The surface that the binder covered on YjaB, a putative N-acetyltransferase from Halomonadaceae, ran from a helical face bearing several charged side chains to a group of strands and loops with aromatic and aliphatic residues. The binder was a 64-residue miniprotein of three helices. All structures and binding outcomes described here came from computation, and none from experiment.

Target sequence: MIRPAAKEDMPHLVDIWLRASQLAHDFIPAEFWQRRAHDMATRYLPGAETHVLELGGSIIGFAALNGDHLEALFIDPDFQRFGHGTHLMAHAMTCRERITLCVYSRNVRAVSFYRRLGFQSVEDRLEPLSGESETLMAWCRQPNVE

Starting binder sequence: MTEEEKKAIAIALDQEFAEEGRRRGLNLTYTEIAEKIVEFLRRNGAEMTLDEVEMVLLRAALKQ

Co-folded model of the target and the binder:
Amino acid sequence: MIRPAAKEDMPHLVDIWLRASQLAHDFIPAEFWQRRAHDMATRYLPGAETHVLELGGSIIGFAALNGDHLEALFIDPDFQRFGHGTHLMAHAMTCRERITLCVYSRNVRAVSFYRRLGFQSVEDRLEPLSGESETLMAWCRQPNVE
Amino acid sequence: MTEEEKKAIAIALDQEFAEEGRRRGLNLTYTEIAEKIVEFLRRNGAEMTLDEVEMVLLRAALKQ
Repeated sequence: MIRPAAKEDMPHLVDIWLRASQLAHDFIPAEFWQRRAHDMATRYLPGAETHVLELGGSIIGFAALNGDHLEALFIDPDFQRFGHGTHLMAHAMTCRERITLCVYSRNVRAVSFYRRLGFQSVEDRLEPLSGESETLMAWCRQPNVE
Repeated sequence: MTEEEKKAIAIALDQEFAEEGRRRGLNLTYTEIAEKIVEFLRRNGAEMTLDEVEMVLLRAALKQ
């Protein structure tokens, strides 16, 4: 069900990213995301450690890591709220001792989602030109010692 | 100018240059916008390579 991304997956991953981003950030024009689609498929995603969630031969989500930093977690909007994000994150957590990520602070659903998985807020950042607040979150595997 | 200030400026100019291009009937590519950002930074005494700007803008577009 979870597997590494293949080259032929990139159009589907970009489509999921486009649709999920436009839904989550409806105040940003759609062309903002569309202008980046080619480079996302050809430059960013091939160079990232990308894990794909597949159900019934259909790609429904992915997670992209850069070292211990989770740079992307996207679920097809038609399949959200069925625990698929948790499934991808559980997989990423089996492969790491710690994970960091950054989300917009206004995205309370994302912040709550990661907090339920054991992530803690580490730092709040205010982007000075845009005025958007961001939250850096971290998870560390608990040591199994007494 | 710090690295974080350059990144913040790049992100802010991204939307501004894209909107200006749309108003002028231009479909600027992602790279064309990044080139304008590099030029702006250089004129203001700051440097980022084209590749650095492009990666900053791509990573910013992944944030939830």

Each variant was compared with its parent, the best design up to that point. Mutated positions always belong to the binder, and target residues are identified as such.

The first variant combined D51->R, L58->R and K63->R. In helix 3, D51 had formed a salt bridge with target R43, and L58 had rested on target R36, D39 and M40. In the tail, K63 had paired with target E134 and hydrogen-bonded through the backbone to target H25. The variant ranked worse, and the starting design remained the parent. No reliable binding arrangement emerged, possibly because the arginines at 51 and 58 faced target arginines of the same charge.

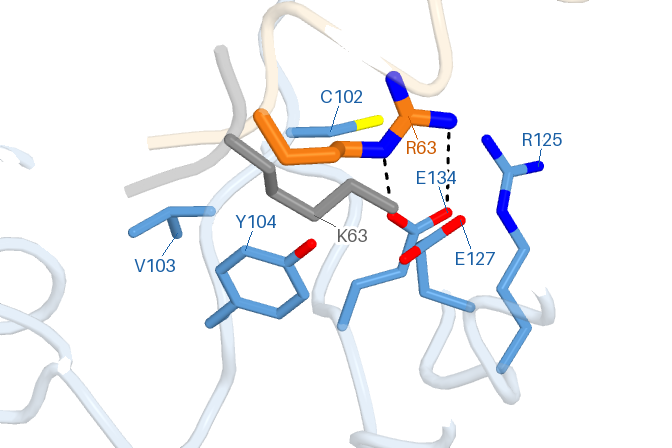
K63->R is shown near target C102, Y104 and E134, with the old side chain in gray, the new one in orange and target residues in blue. Each close-up shows one of several predicted models, with close polar atoms joined by dashes; the text goes by what most predictions agree on, which may be fewer bonds.

The next mutations were Y30->F, E54->Y and V56->A. Y30, in helix 2, had lain against target R36 and D39. E54, in helix 3, had bridged to target R43 but sat close to the like-charged target D39, while V56 had no lasting contact. The predicted effect was large and positive, and this variant became the parent. F30 kept the tyrosine's partners, and Y54 lay against target R43 without a salt bridge. Binder M55 and L58 gained contact with target Y44 and binder L62 with target W17, whereas binder R22 and L62 lost target E31 and E71, respectively. Replacing E54 may have relieved repulsion while offering the arginine a flat ring, although no mutation was tested alone.

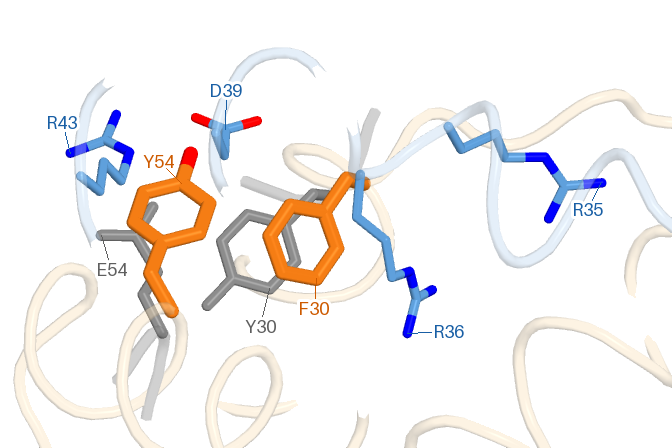
Y30->F and E54->Y are shown with target R35, R36, D39 and R43.

K36->Q and F40->Y then altered helix 2 positions with no persistent target contact, while D51->E lengthened the acid paired with target R43. This variant was superior by the score and was carried forward. Q36 and Y40 stayed clear of the target, E51 kept the salt bridge, and binder I33 regained a contact with target R35. Glutamate may have reached the arginine more easily, but the contacts did not clearly explain the gain.

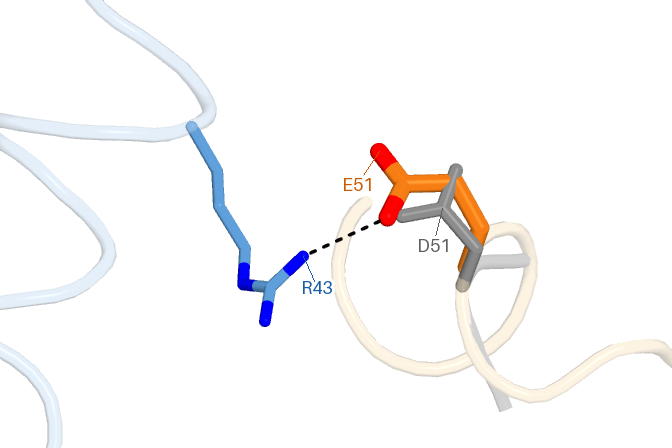
D51->E is shown beside target R43.

I33->M, in helix 2, was combined with K63->Q and Q64->H in the tail. I33 had touched target R35, K63 had paired with target E134, and Q64 had hydrogen-bonded to target Y114 and, backbone to backbone, to target Y104. The variant was predicted to bind far worse and was dropped. Its placement was uncertain, perhaps because glutamine lacked the lysine's charge and histidine could not reproduce the glutamine's hydrogen-bond geometry.

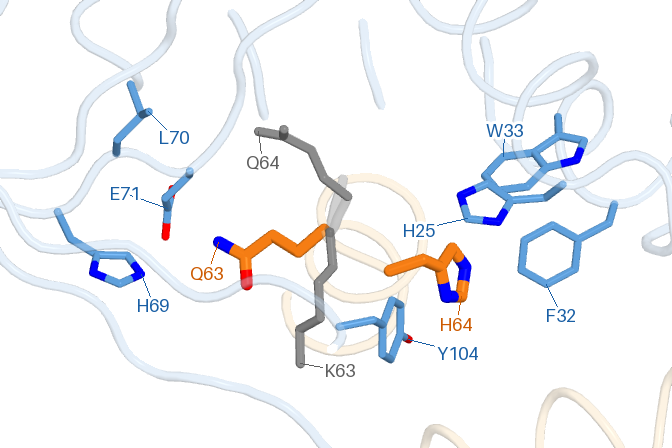
Q64->H and K63->Q are overlaid on the parent's pose near target H25, E71 and Y104.

E51->D, Y54->E and A56->V restored the starting residues in helix 3, where E51 and Y54 had both engaged target R43 and A56 had no steady partner. The reversal was predicted to weaken binding and was not kept. D51 and E54 each formed a salt bridge with target R43, and V56 stayed out of contact. An extra ion pair thus did not ensure a better design, and the earlier gains probably owed something to these positions.

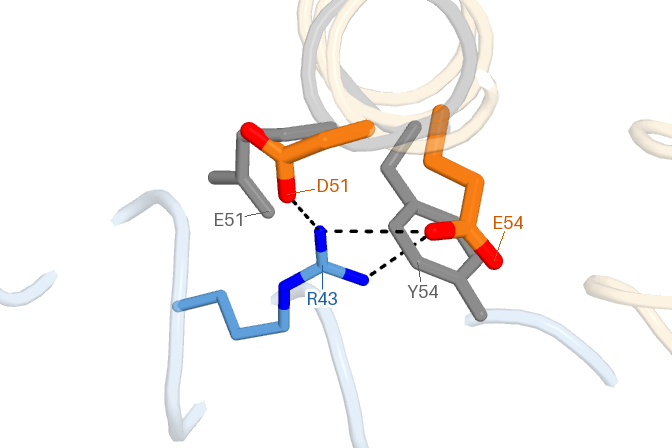
Y54->E and E51->D are shown around target R43.

Helix 3 next received E51->F, A61->L and L62->R. E51 had paired with target R43, A61 had made a backbone hydrogen bond to target W17, and L62 had nestled among target W17, M40, Y44 and A72. This combination ranked far worse, leaving the parent in place. No dependable complex was modelled. The loss of a salt bridge, added bulk at 61 and a charge in a largely nonpolar pocket were all plausible causes.

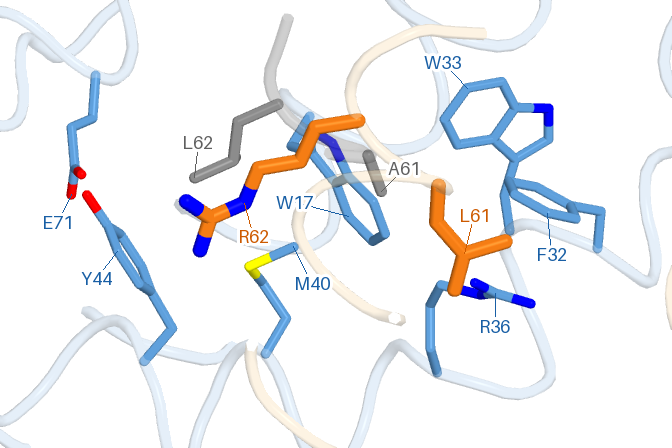
L62->R and A61->L are superimposed on the parent's pose among target W17, W33, M40 and Y44.

F30->M, E51->D and A61->M changed the ring lying over target R35, R36 and D39, the acid at target R43 and the alanine beside target W17. The predicted effect was strongly negative, and the parent stood. The binder could not be placed with confidence. Since D51 had been compatible with a defined interface before, suspicion fell on the methionines, which removed a flat ring at 30 and may have crowded 61.

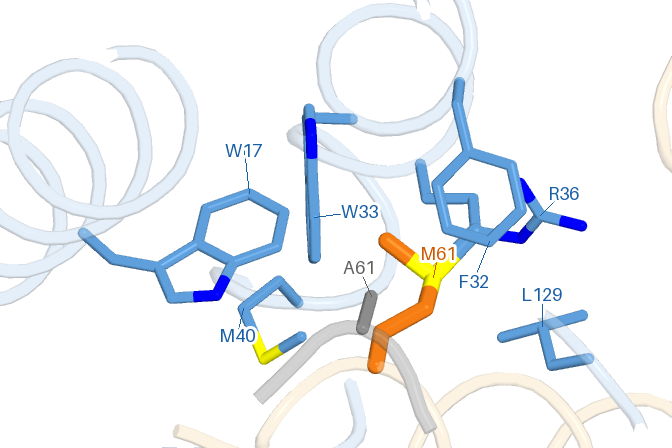
A61->M is shown with target W17, F32, W33 and M40.

Another variant exchanged hydrophobic residues through I9->L, L57->I and L58->F. I9, in helix 1, had touched target L129, L57 had only grazed target R36, and L58 had sat among target R36, D39, M40 and Y44. It was far inferior by the score and was discarded. No credible arrangement was found, suggesting that shape mattered as well as hydrophobicity, perhaps most at the enclosed position 58.

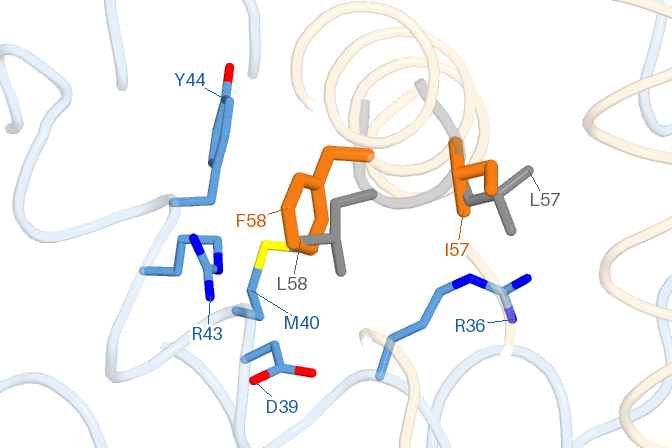
L58->F and L57->I are shown against target R36, D39, M40 and Y44.

A8->F and R22->Q, both in helix 1, were joined by E51->Q. A8 had brushed target L129, R22 had lightly met target P29 and E31, and E51 had bridged to target R43. These mutations were predicted to weaken binding greatly and were set aside. The pose was unresolved. Glutamine at 51 could not supply an ion pair, and a ring at 8 may have crowded the target loop.

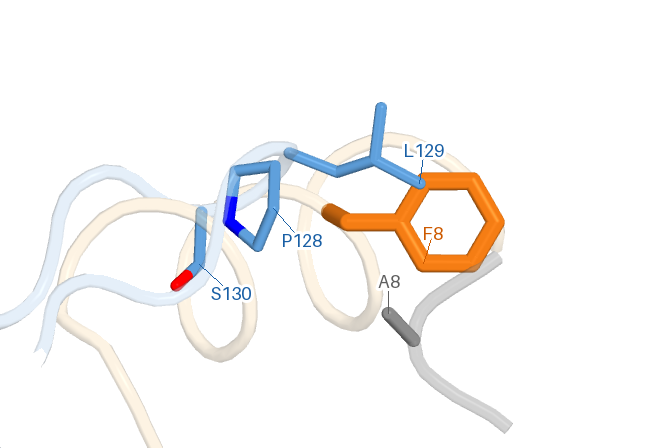
A8->F is laid onto the parent's pose beside target P128, L129 and S130.

R22->F, F30->E and L62->E replaced the arginine skirting target P29 and E31, the ring on target R35, R36 and D39, and the leucine in the pocket by target M40 and Y44. The variant ranked far below the parent, which was retained. It lacked a trustworthy pose, possibly because the new acids approached target D39 and E71, and the one at 62 would have had to shed water.

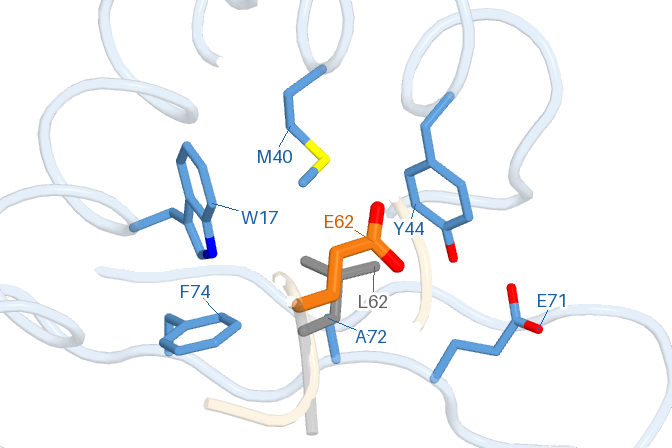
L62->E is overlaid on the parent's pose near target M40, Y44, E71 and A72.

In helix 1, A12->Y and D14->E altered a contact with target L129 and a salt bridge with target R36, and F30->D removed the ring across target R35, R36 and D39. Binding was predicted to be far worse, so the parent was unchanged. No settled interface resulted. A short acid at 30 probably covered little of that surface, although the bulk of Y12 or the longer reach of E14 could also have contributed.

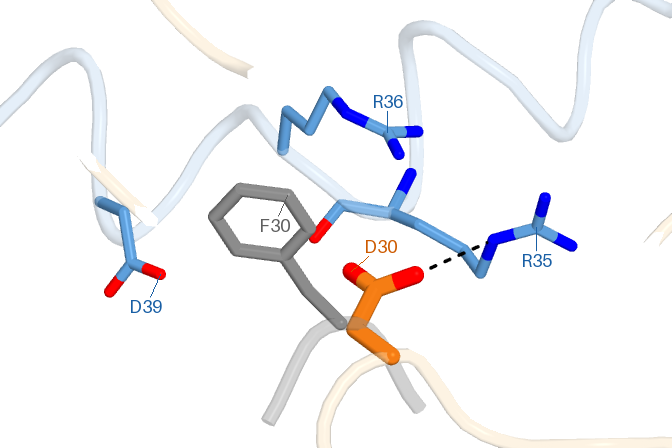
F30->D is shown with target R35, R36 and D39.

R22->L, A61->Y and Q64->W followed. R22 had been marginal near target P29 and E31, A61 had bonded to target W17, and Q64 to target Y104 and Y114. The result was far inferior by the score and was not adopted. Its position on the target was poorly defined, and the large rings may have exceeded the room around the binder's C-terminal end.

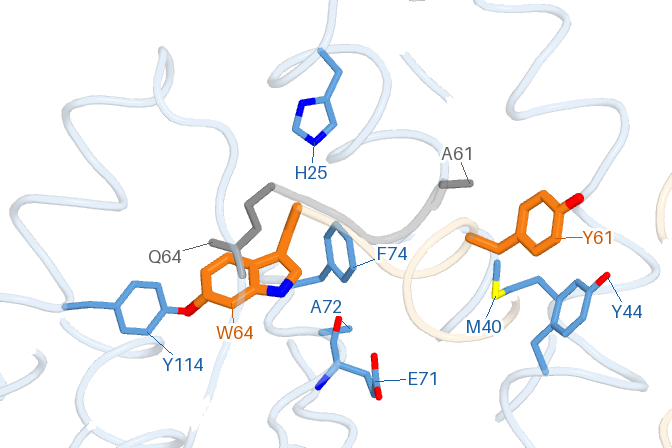
Q64->W and A61->Y are shown with target H25, M40, Y44, F74 and Y114.

A18->P, F30->Y and R59->K touched each of the helices. A18 had just reached target R35, F30 had covered target R35, R36 and D39, and R59 had lain on target Y44 while pairing with target E71. The predicted effect was sharply negative, and the parent was kept. No convincing complex formed in the model. Tyrosine at 30 had been accommodated in the starting design, so likelier causes were a proline disrupting helix 1 or the shorter reach of lysine.

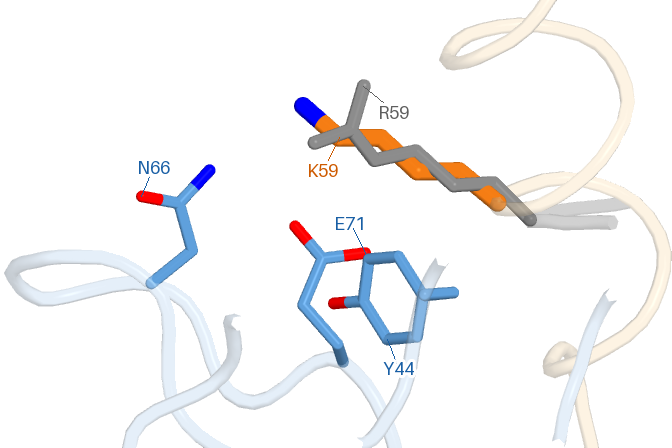
R59->K is shown near target Y44, N66 and E71.

R22->Y and the loop mutation T29->Y placed aromatics where the parent had slight contact with target P29, E31 and R35, while L58->V shortened the leucine amid target R36, D39, M40 and Y44. This variant ranked much worse and was abandoned. Its pose remained doubtful. Valine, which is smaller and less suited to helices, may have left the central site underfilled.

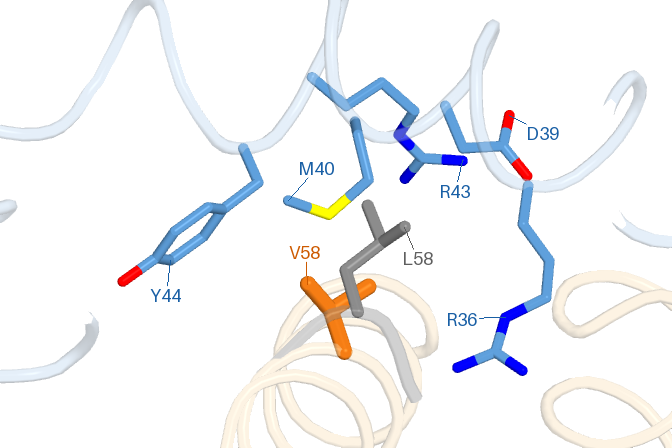
L58->V is shown facing target R36, D39, M40 and Y44.

I9->T replaced the helix 1 residue on target L129. It came with L26->K and N27->S in the following loop, where L26 had no stable contact and N27 had skimmed target R35. The variant was predicted to bind better and became the parent. None of the new residues held a steady contact. Instead, binder I11 met target P128 and L129 and binder Q15 met target F32, while binder A12 lost target L129 and binder L62 lost target W17. Helix 1 may have settled differently against the target, though the responsible mutation was not isolated.

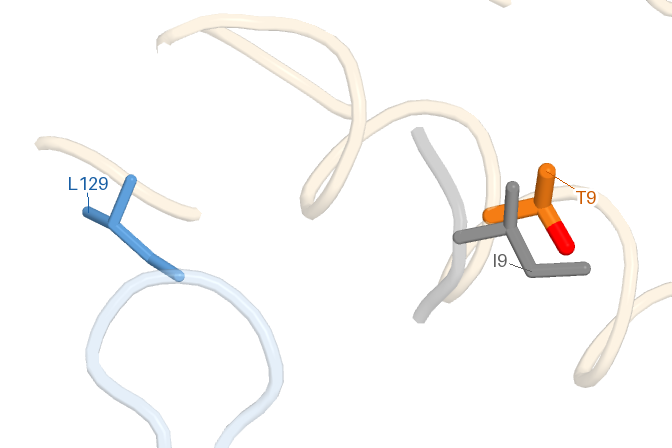
I9->T is shown near target L129.

I11->F, D14->N and Q15->V altered that face of helix 1, where I11 had rested on target P128 and L129, D14 had paired with target R36, and Q15 had touched target F32. They were predicted to weaken binding severely and were not retained. The binder had no well-supported placement, plausibly because asparagine removed the charge while the other mutations reshaped the contact surface.

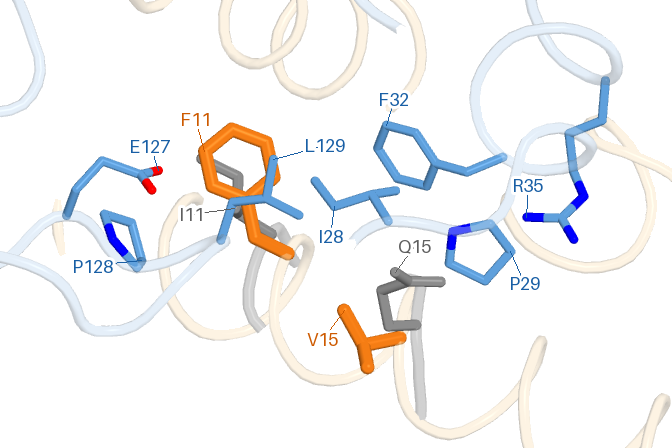
Q15->V and I11->F are superimposed on the parent's pose near target F32, P128 and L129.

D14->R, Y54->Q and L62->Y changed the partner of target R36, the ring on target R43 and the leucine among target M40, Y44, E71 and A72. By the score this variant was far inferior, and the parent persisted. No reliable pose was obtained. Charge reversal at 14 probably turned attraction into repulsion, and tyrosine may have overfilled the pocket at 62.

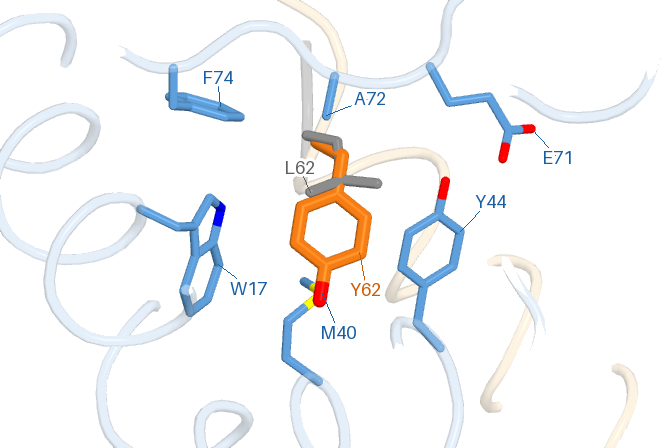
L62->Y is laid onto the parent's pose among target M40, Y44, E71 and A72.

L58->W, A61->I and L62->F enlarged neighbouring helix 3 residues. L58 and L62 had shared target M40 and Y44, and A61 had touched target F32 and bonded to target W17. The variant ranked far worse and was rejected. Its arrangement could not be determined, consistent with a closely fitted surface having little room for added volume.

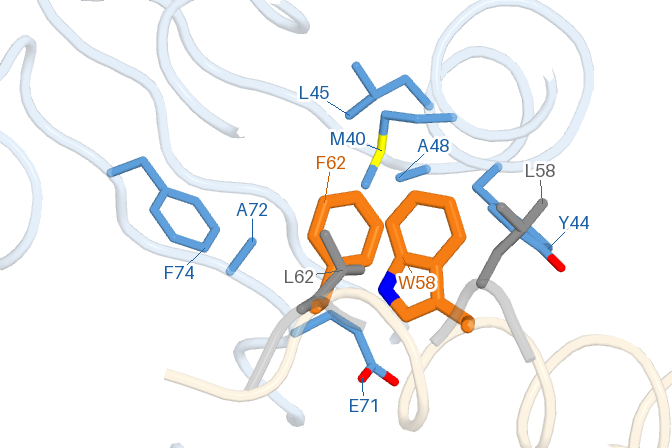
L62->F and L58->W are shown with target M40, Y44, A72 and F74.

The best design overall was therefore the parent that carried I9->T, L26->K, N27->S, Y30->F, K36->Q, F40->Y, D51->E, E54->Y and V56->A. It ranked far better than the starting design, and its interface was predicted with confidence.

Final binder sequence: MTEEEKKATAIALDQEFAEEGRRRGKSLTFTEIAEQIVEYLRRNGAEMTLEEVYMALLRAALKQ

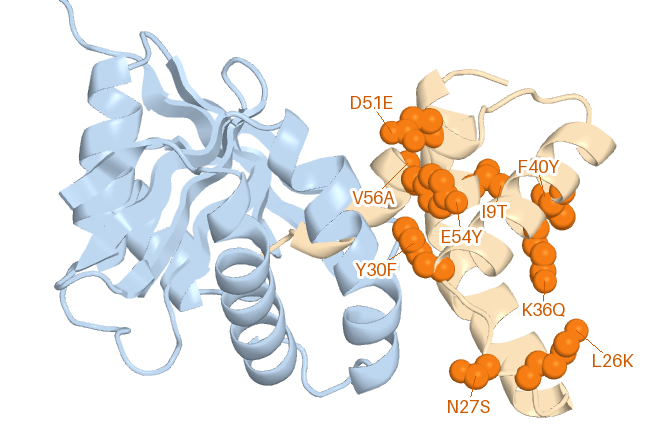
The final complex is shown with the target in pale blue, the binder in pale orange and the side chains that differ from the start as orange spheres.

Because mutations came in groups, the preference at any single position remained an inference. The predictions favored a helix 3 with leucines at 58 and 62 against target M40 and Y44, and a small alanine at 61 beside target W17 and F32. Around this core they favored complementary charges: binder D14 with target R36, E51 with target R43, R59 with target E71 and K63 with target E134. The terminal Q64 supplied hydrogen bonds to target Y104 and Y114. Aromatic rings suited the helical face, with binder F30 over target R35, R36 and D39 and binder Y54 on target R43, while binder I11 covered target P128 and L129. The predictions disfavored variants that enlarged 61, resized or charged 58 or 62, put an acid at 30, removed the charge pairs, altered the tail or placed proline within helix 1.